# Redoxin domain-containing protein: minibinder interface notes

Target, Redoxin domain-containing protein: MVDVGDDAPDFTAPLADGDVGSFTLSEELGDEPLVLAFYPGAFTGVCTDEMCTFRDNLDAFEDVGATVYGVSVDTPFANNEFRDQNDLDFDLVSDSDKEAVEAFDVVDDDFAGFGYAVAKRSVFVLDADGEVTYKWVTDDPGVEPDYEEVEEAAAEAAD

Starting binder, an 81-residue minibinder: GLFFDFPKPDFKNKEEGQQVFLRQLSYQFDTYAKKDPKDRKAFYYFLESMLFLMEDKVRSGELPKELYDAFLRLKEKFANQ

## The site

Everything here is computed, structures and outcomes alike: changes in binding are read from how a structure prediction model rates the interface, and nothing is measured in the lab.

The target's site joins several loops to a helix. Target F43, F114 and Y116 offer aromatic surface, G113 and G115 expose backbone, and D74, E81, D109 and D110 supply negative charge. The binder approaches with its N-terminal loop and helices 1 and 2. In the starting design, binder F4 pairs backbone to backbone with target F43 and G45, F21 lies against F114, and helix 2 runs from Q85 down to Y116. Each variant below is compared with the parent, the best design so far.

## M54->F

M54, on binder helix 2, rests against target Y116. The edit swaps a flexible side chain for an aromatic one. The M54->F variant's affinity for the target is predicted to be lower than that of the parent, which stays in place. F54 still meets Y116, but neighboring K57 loses its salt bridge with target D109 and bonds to the backbone of G115 instead. The rigid ring probably fits less easily here than methionine does.

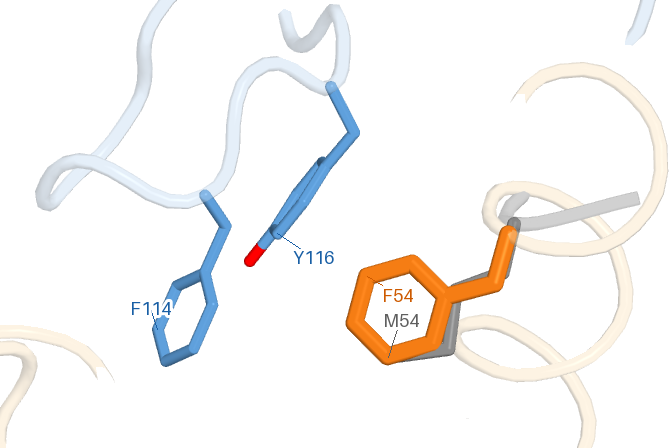
Binder M54->F beside target F114 and Y116, with the old side chain in gray, the new one in orange and the target's residues in blue. Dashes in these pictures mark polar contacts in a single prediction; the text counts only contacts that most of the models share.

## Q18->N

Q18, on helix 1, only grazes target G113 and F114. The edit keeps the amide but shortens the side chain. Variant Q18->N, scored against the target: a large predicted loss in affinity, so the parent is unchanged. The model no longer places the variant reliably, so its contacts can't be read. Asparagine's shorter reach is a possible cause.

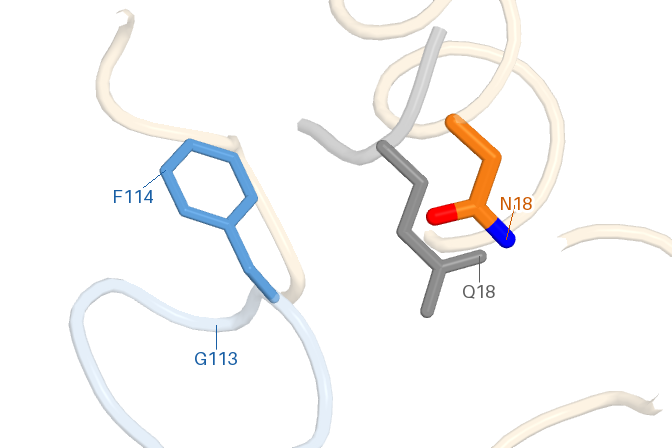
Binder Q18->N near target G113 and F114, with the variant laid onto the earlier design's pose.

## V20->Y

V20, also on helix 1, has no steady contact with the target. The edit brings in a much larger, aromatic side chain. For binding to the target, V20->Y is predicted to be neutral, and the parent is kept. Y20 finds no steady contact either. F6 loses T44 and F111, and K57 loses its salt bridge with D109, yet the prediction hardly moves; the contacts don't explain why.

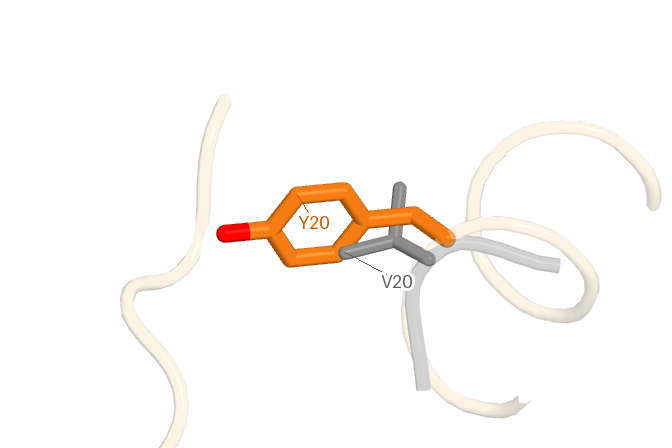
Binder V20->Y on helix 1, where no target residue is close enough to be drawn.

## F11->P, K38->M, S49->N and K57->R

Four edits come together. F11, in a loop, touches nothing steadily. On helix 2, K38 lies along target Q85 and bonds to it through its own backbone; S49 hydrogen-bonds to D74 and to the backbone of T75; K57 pairs with D109 and rests against G115 and Y116.

Scored the variant; predicted verdict: beneficial, by a large margin. It becomes the parent. P11 still touches nothing, and M38 keeps K38's contacts. N49 keeps both hydrogen bonds and adds contact with A78. R57 keeps the D109 salt bridge and bonds to the backbone of D109 and G115. Arginine's extra hydrogen-bonding capacity may help, but no single edit can be credited.

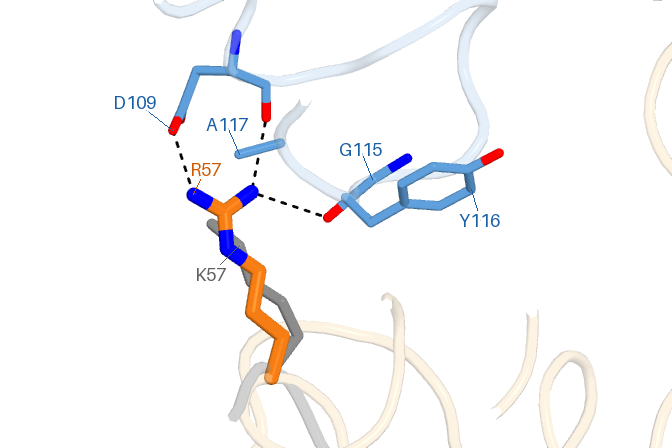
Binder K57->R among target D109, G115, Y116 and A117.

## N49->D

N49 now bonds to target D74 and to the backbone of T75, and touches A78. The edit replaces a neutral amide with an acid of nearly the same size. If you make N49->D in this binder, predicted binding to the target goes down, and N49 stays. D49 keeps the T75 backbone bond and adds one to the T75 side chain, but it sits close to D74 with the same charge. Repulsion between the two acids is the likely cost.

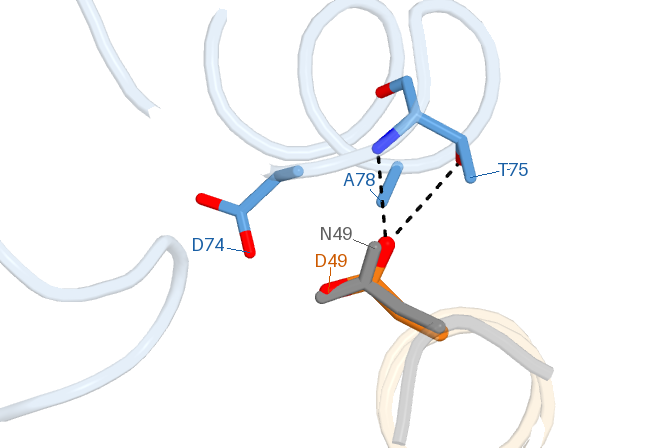
Binder N49->D facing target D74, T75 and A78.

## F3->S, Q18->N and L63->W

F3, in the N-terminal loop, makes slight contact with target F43 and T48. Q18 now bonds to the backbone of G113 and lies against F114. L63, in a later loop, rests on G115.

The triple variant's affinity for the target is predicted to be far lower than that of the parent, so none of the edits carries forward. S3 touches T44, and W63 covers both G115 and Y116, but N18 has no steady contact and K14 loses its salt bridge with D110. The lost Q18 contacts are a plausible part of the cost, though the three edits can't be separated.

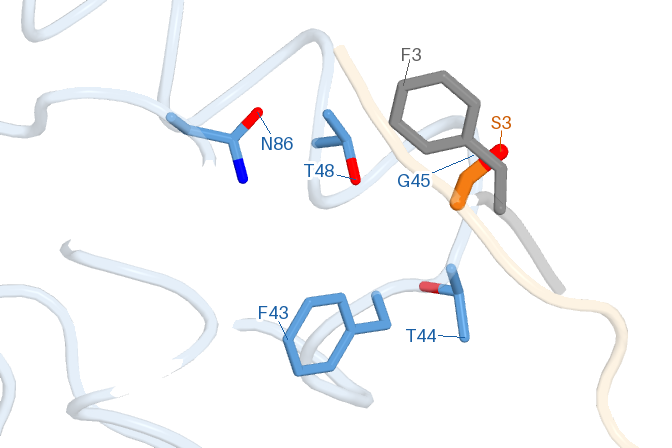
Binder F3->S near target F43, T44, G45, T48 and N86.

## M38->R

M38, on helix 2, lies along target Q85 and bonds to it through its backbone. The edit puts a long, charged side chain in place of a greasy one. Variant M38->R, scored against the target: a predicted gain in affinity, and it becomes the parent. R38 keeps the existing contacts, and its side chain adds hydrogen bonds to both the side chain and the backbone of Q85. A polar partner for a polar residue is the likely reason.

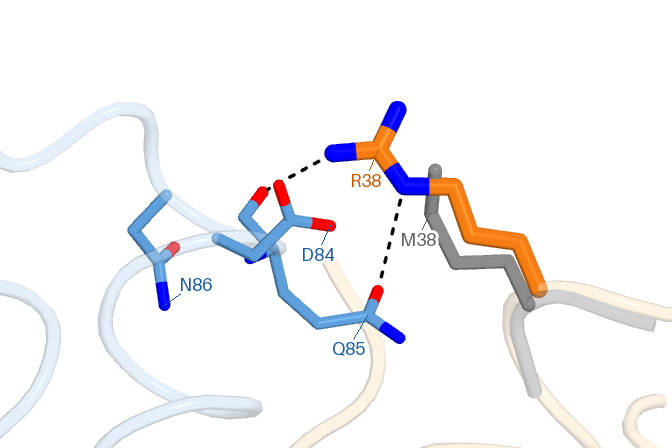
Binder M38->R beside target D84, Q85 and N86.

## L2->F, P7->L and S26->Q

L2 and P7, both in the N-terminal loop, make only slight contact with target F43 and A112 respectively. S26, on helix 1, has no steady contact.

For binding to the target, this combination is predicted to be strongly detrimental, and the parent stands. F2 now lies against F43, but F4 loses its own packing there, F6 leaves A112 and Q18 leaves F114. R38 gains a salt bridge with D84. The larger F2 may be displacing F4, though the edits can't be told apart.

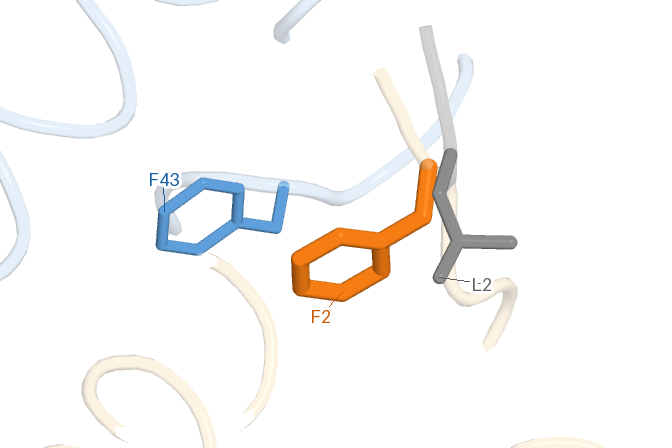
Binder L2->F beside target F43.

## K14->A, K41->R and M54->F

K14, on helix 1, forms a salt bridge with target D110 and touches G113. K41, on helix 2, pairs with E81. M54 rests against Y116.

Scored the triple variant; predicted verdict: detrimental, and heavily so. The parent is unchanged. A14 reaches nothing, while R41 and F54 keep the contacts of the residues they replace. R57 also loses its salt bridge with D109. Losing K14's positive charge beside an acid is a likely contributor, but the set doesn't isolate it.

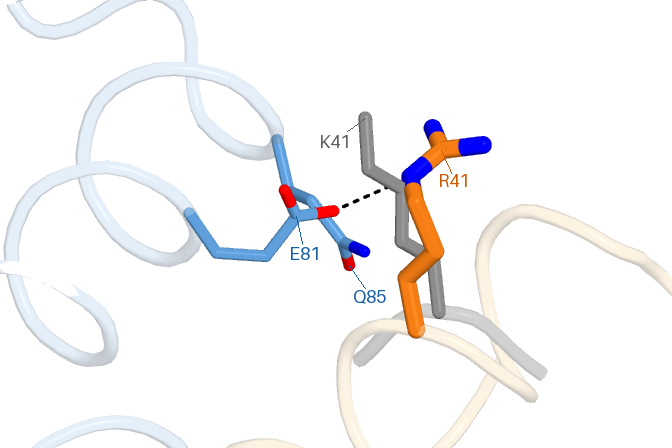
Binder K41->R beside target E81 and Q85.

## Q28->F

Q28, on helix 1, has no steady contact with the target. The edit trades a polar side chain for a large hydrophobic one. If you make Q28->F in this binder, predicted binding goes down, and Q28 stays. F28 touches nothing steadily either, and F3 even gains contact with F43, so the contacts don't explain the drop.

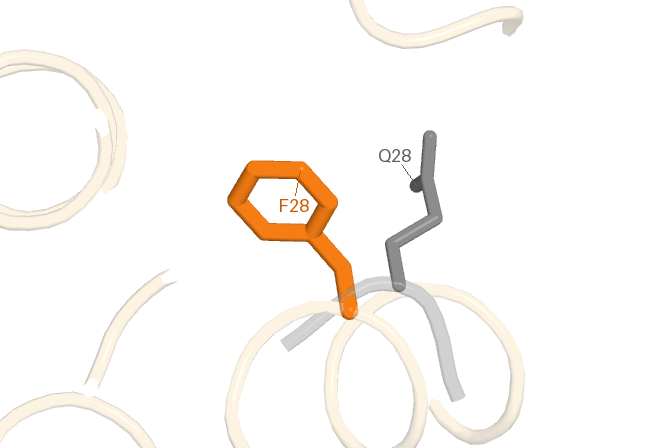
Binder Q28->F on helix 1, with no target residue close enough to be drawn.

## F4->L, R38->P and Y45->F

F4 pairs with target F43 through its backbone and stacks its side chain there too. R38 holds Q85 with several hydrogen bonds. Y45, on helix 2, lies against F77 and E81.

The variant's affinity for the target is predicted to be far lower than that of the parent, which remains the reference. The model can't settle on a reliable placement, so no new contacts can be read. Proline can't replace arginine's hydrogen-bonding side chain, which may matter, but the edits aren't separable.

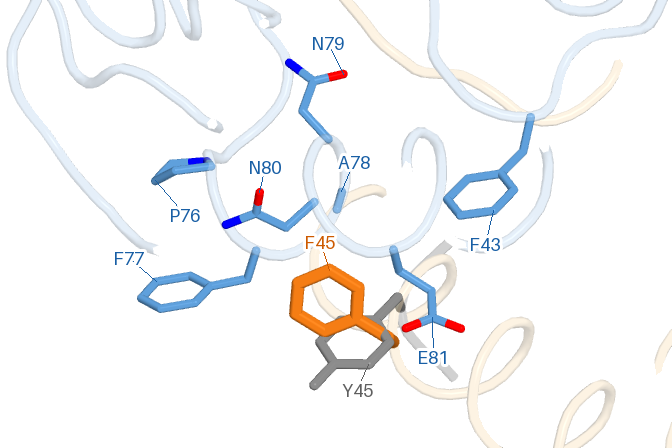
Binder Y45->F near target F43, F77, A78 and E81, with the variant laid onto the earlier design's pose.

## M50->L

M50, on helix 2, rests against target Y116. The edit exchanges one medium-sized hydrophobic side chain for another. Variant M50->L, scored against the target: no predicted change in affinity, so the parent is kept. L50 meets Y116 just as M50 does, and the similar size and greasiness probably account for the tie.

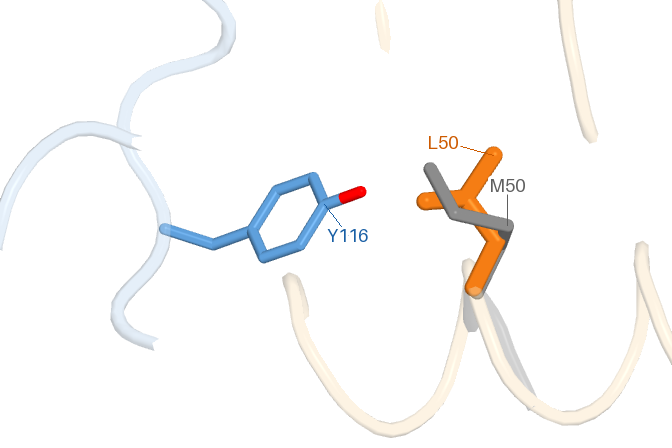
Binder M50->L against target Y116.

## P9->E

P9, in the N-terminal loop, rests against target A112. The edit puts a negative charge in place of a compact, nonpolar ring. For binding to the target, P9->E is predicted to be strongly detrimental, and P9 stays. E9 has no steady contact, and F71, on helix 3, loses F114. A charged side chain is probably a poor match for nonpolar A112.

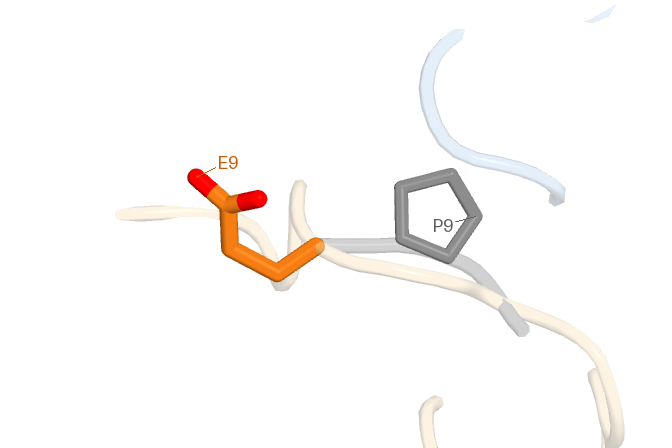
Binder P9->E in the N-terminal loop, with the old binder laid onto the new pose and no target residue close enough to be drawn.

## F3->R, K41->R and L63->I

F3 lies against target T44 and G45, K41 pairs with E81, and L63 rests on G115.

Scored the triple variant; predicted verdict: beneficial. It becomes the parent. R3 forms a salt bridge with D49 and bonds to the backbone of G45. R41 keeps the E81 salt bridge, and I63 reaches Y116 as well as G115. The new charge pairing at D49 is the clearest gain, though credit can't be divided among the three.

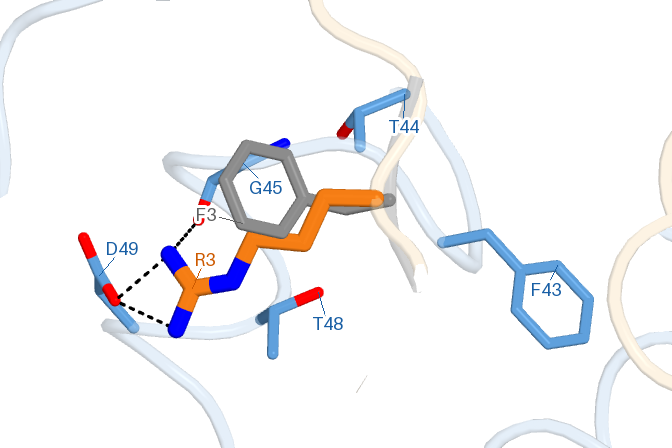
Binder F3->R among target F43, T44, G45, T48 and D49.

## F21->M

F21, on helix 1, lies against target F114. The edit replaces its ring with a flexible chain. If you make F21->M in this binder, predicted binding goes down sharply, and F21 stays. M21 still touches F114, but F4 loses its packing on F43 and Q18 its bond to the G113 backbone. One aromatic ring against another probably suits F114 better.

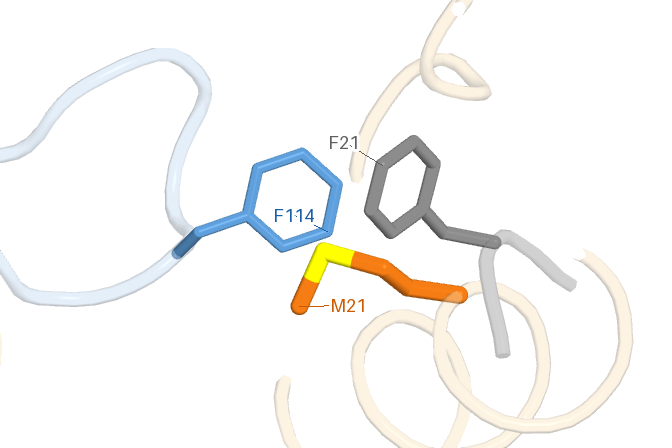
Binder F21->M against target F114.

## F46->Y, L53->I, R57->S and F71->H

On helix 2, F46 lies against target F43, L53 sits between V73 and Y116, and R57 holds D109 and the G115 backbone. F71, on helix 3, meets F114.

The variant's affinity for the target is predicted to be far lower than that of the parent, so all four edits are dropped. Y46 and I53 keep their main contacts. S57 still bonds to the G115 backbone but loses D109, and H71 has no steady contact. The lost charge pairing and the lost packing on F114 may both contribute; the variant can't say how much.

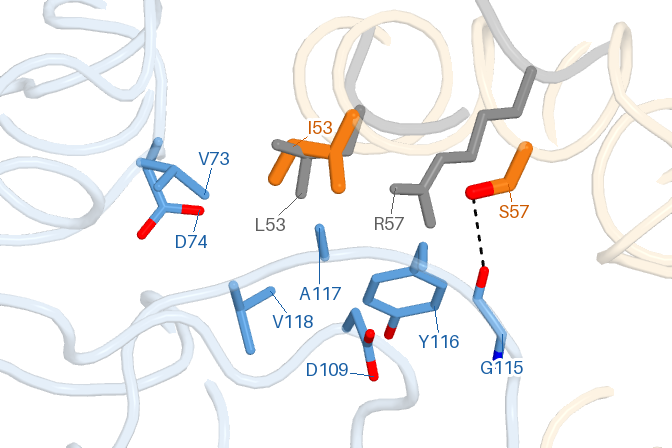
Binder L53->I and R57->S near target V73, D74, D109, G115 and Y116.

## The final design

The overall best is the F3->R, K41->R and L63->I variant, which also carries P11, R38, N49 and R57. It is predicted to bind far better than the starting design.

Final binder: GLRFDFPKPDPKNKEEGQQVFLRQLSYQFDTYAKKDPRDRRAFYYFLENMLFLMEDRVRSGEIPKELYDAFLRLKEKFANQ

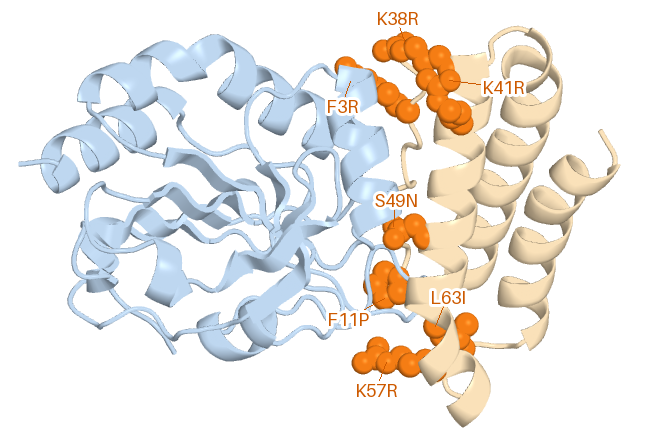
The whole final complex, with the target in pale blue, the binder in pale orange and the side chains that differ from the start as orange spheres.

## What this target wants from a binder

The predictions favor positive, hydrogen-bonding side chains facing the target's acids and exposed backbone. Arginine at 38 is the best-isolated case, holding Q85. Arginine at 3 (near D49), 41 (E81) and 57 (D109) sits in the final design, but each arrived alongside other edits, and R41 also appears in a losing set. Lysine at 14 suits D110; its removal was tried only in company.

Keep F21 against F114, and glutamine at 18, where asparagine loses both alone and in a set. F4 and F71 look worth keeping for their contacts with F43 and F114, on less certain evidence. Around Y116, position 50 accepts methionine or leucine, while 54 favors methionine over phenylalanine. Position 63 carries isoleucine in the final design; tryptophan there appears only in a losing set.

Avoid acids at 49, where asparagine suits D74 better, and at 9, where proline meets A112. Positions without contact aren't automatically free: 20 tolerates tyrosine, but 28 disfavors phenylalanine.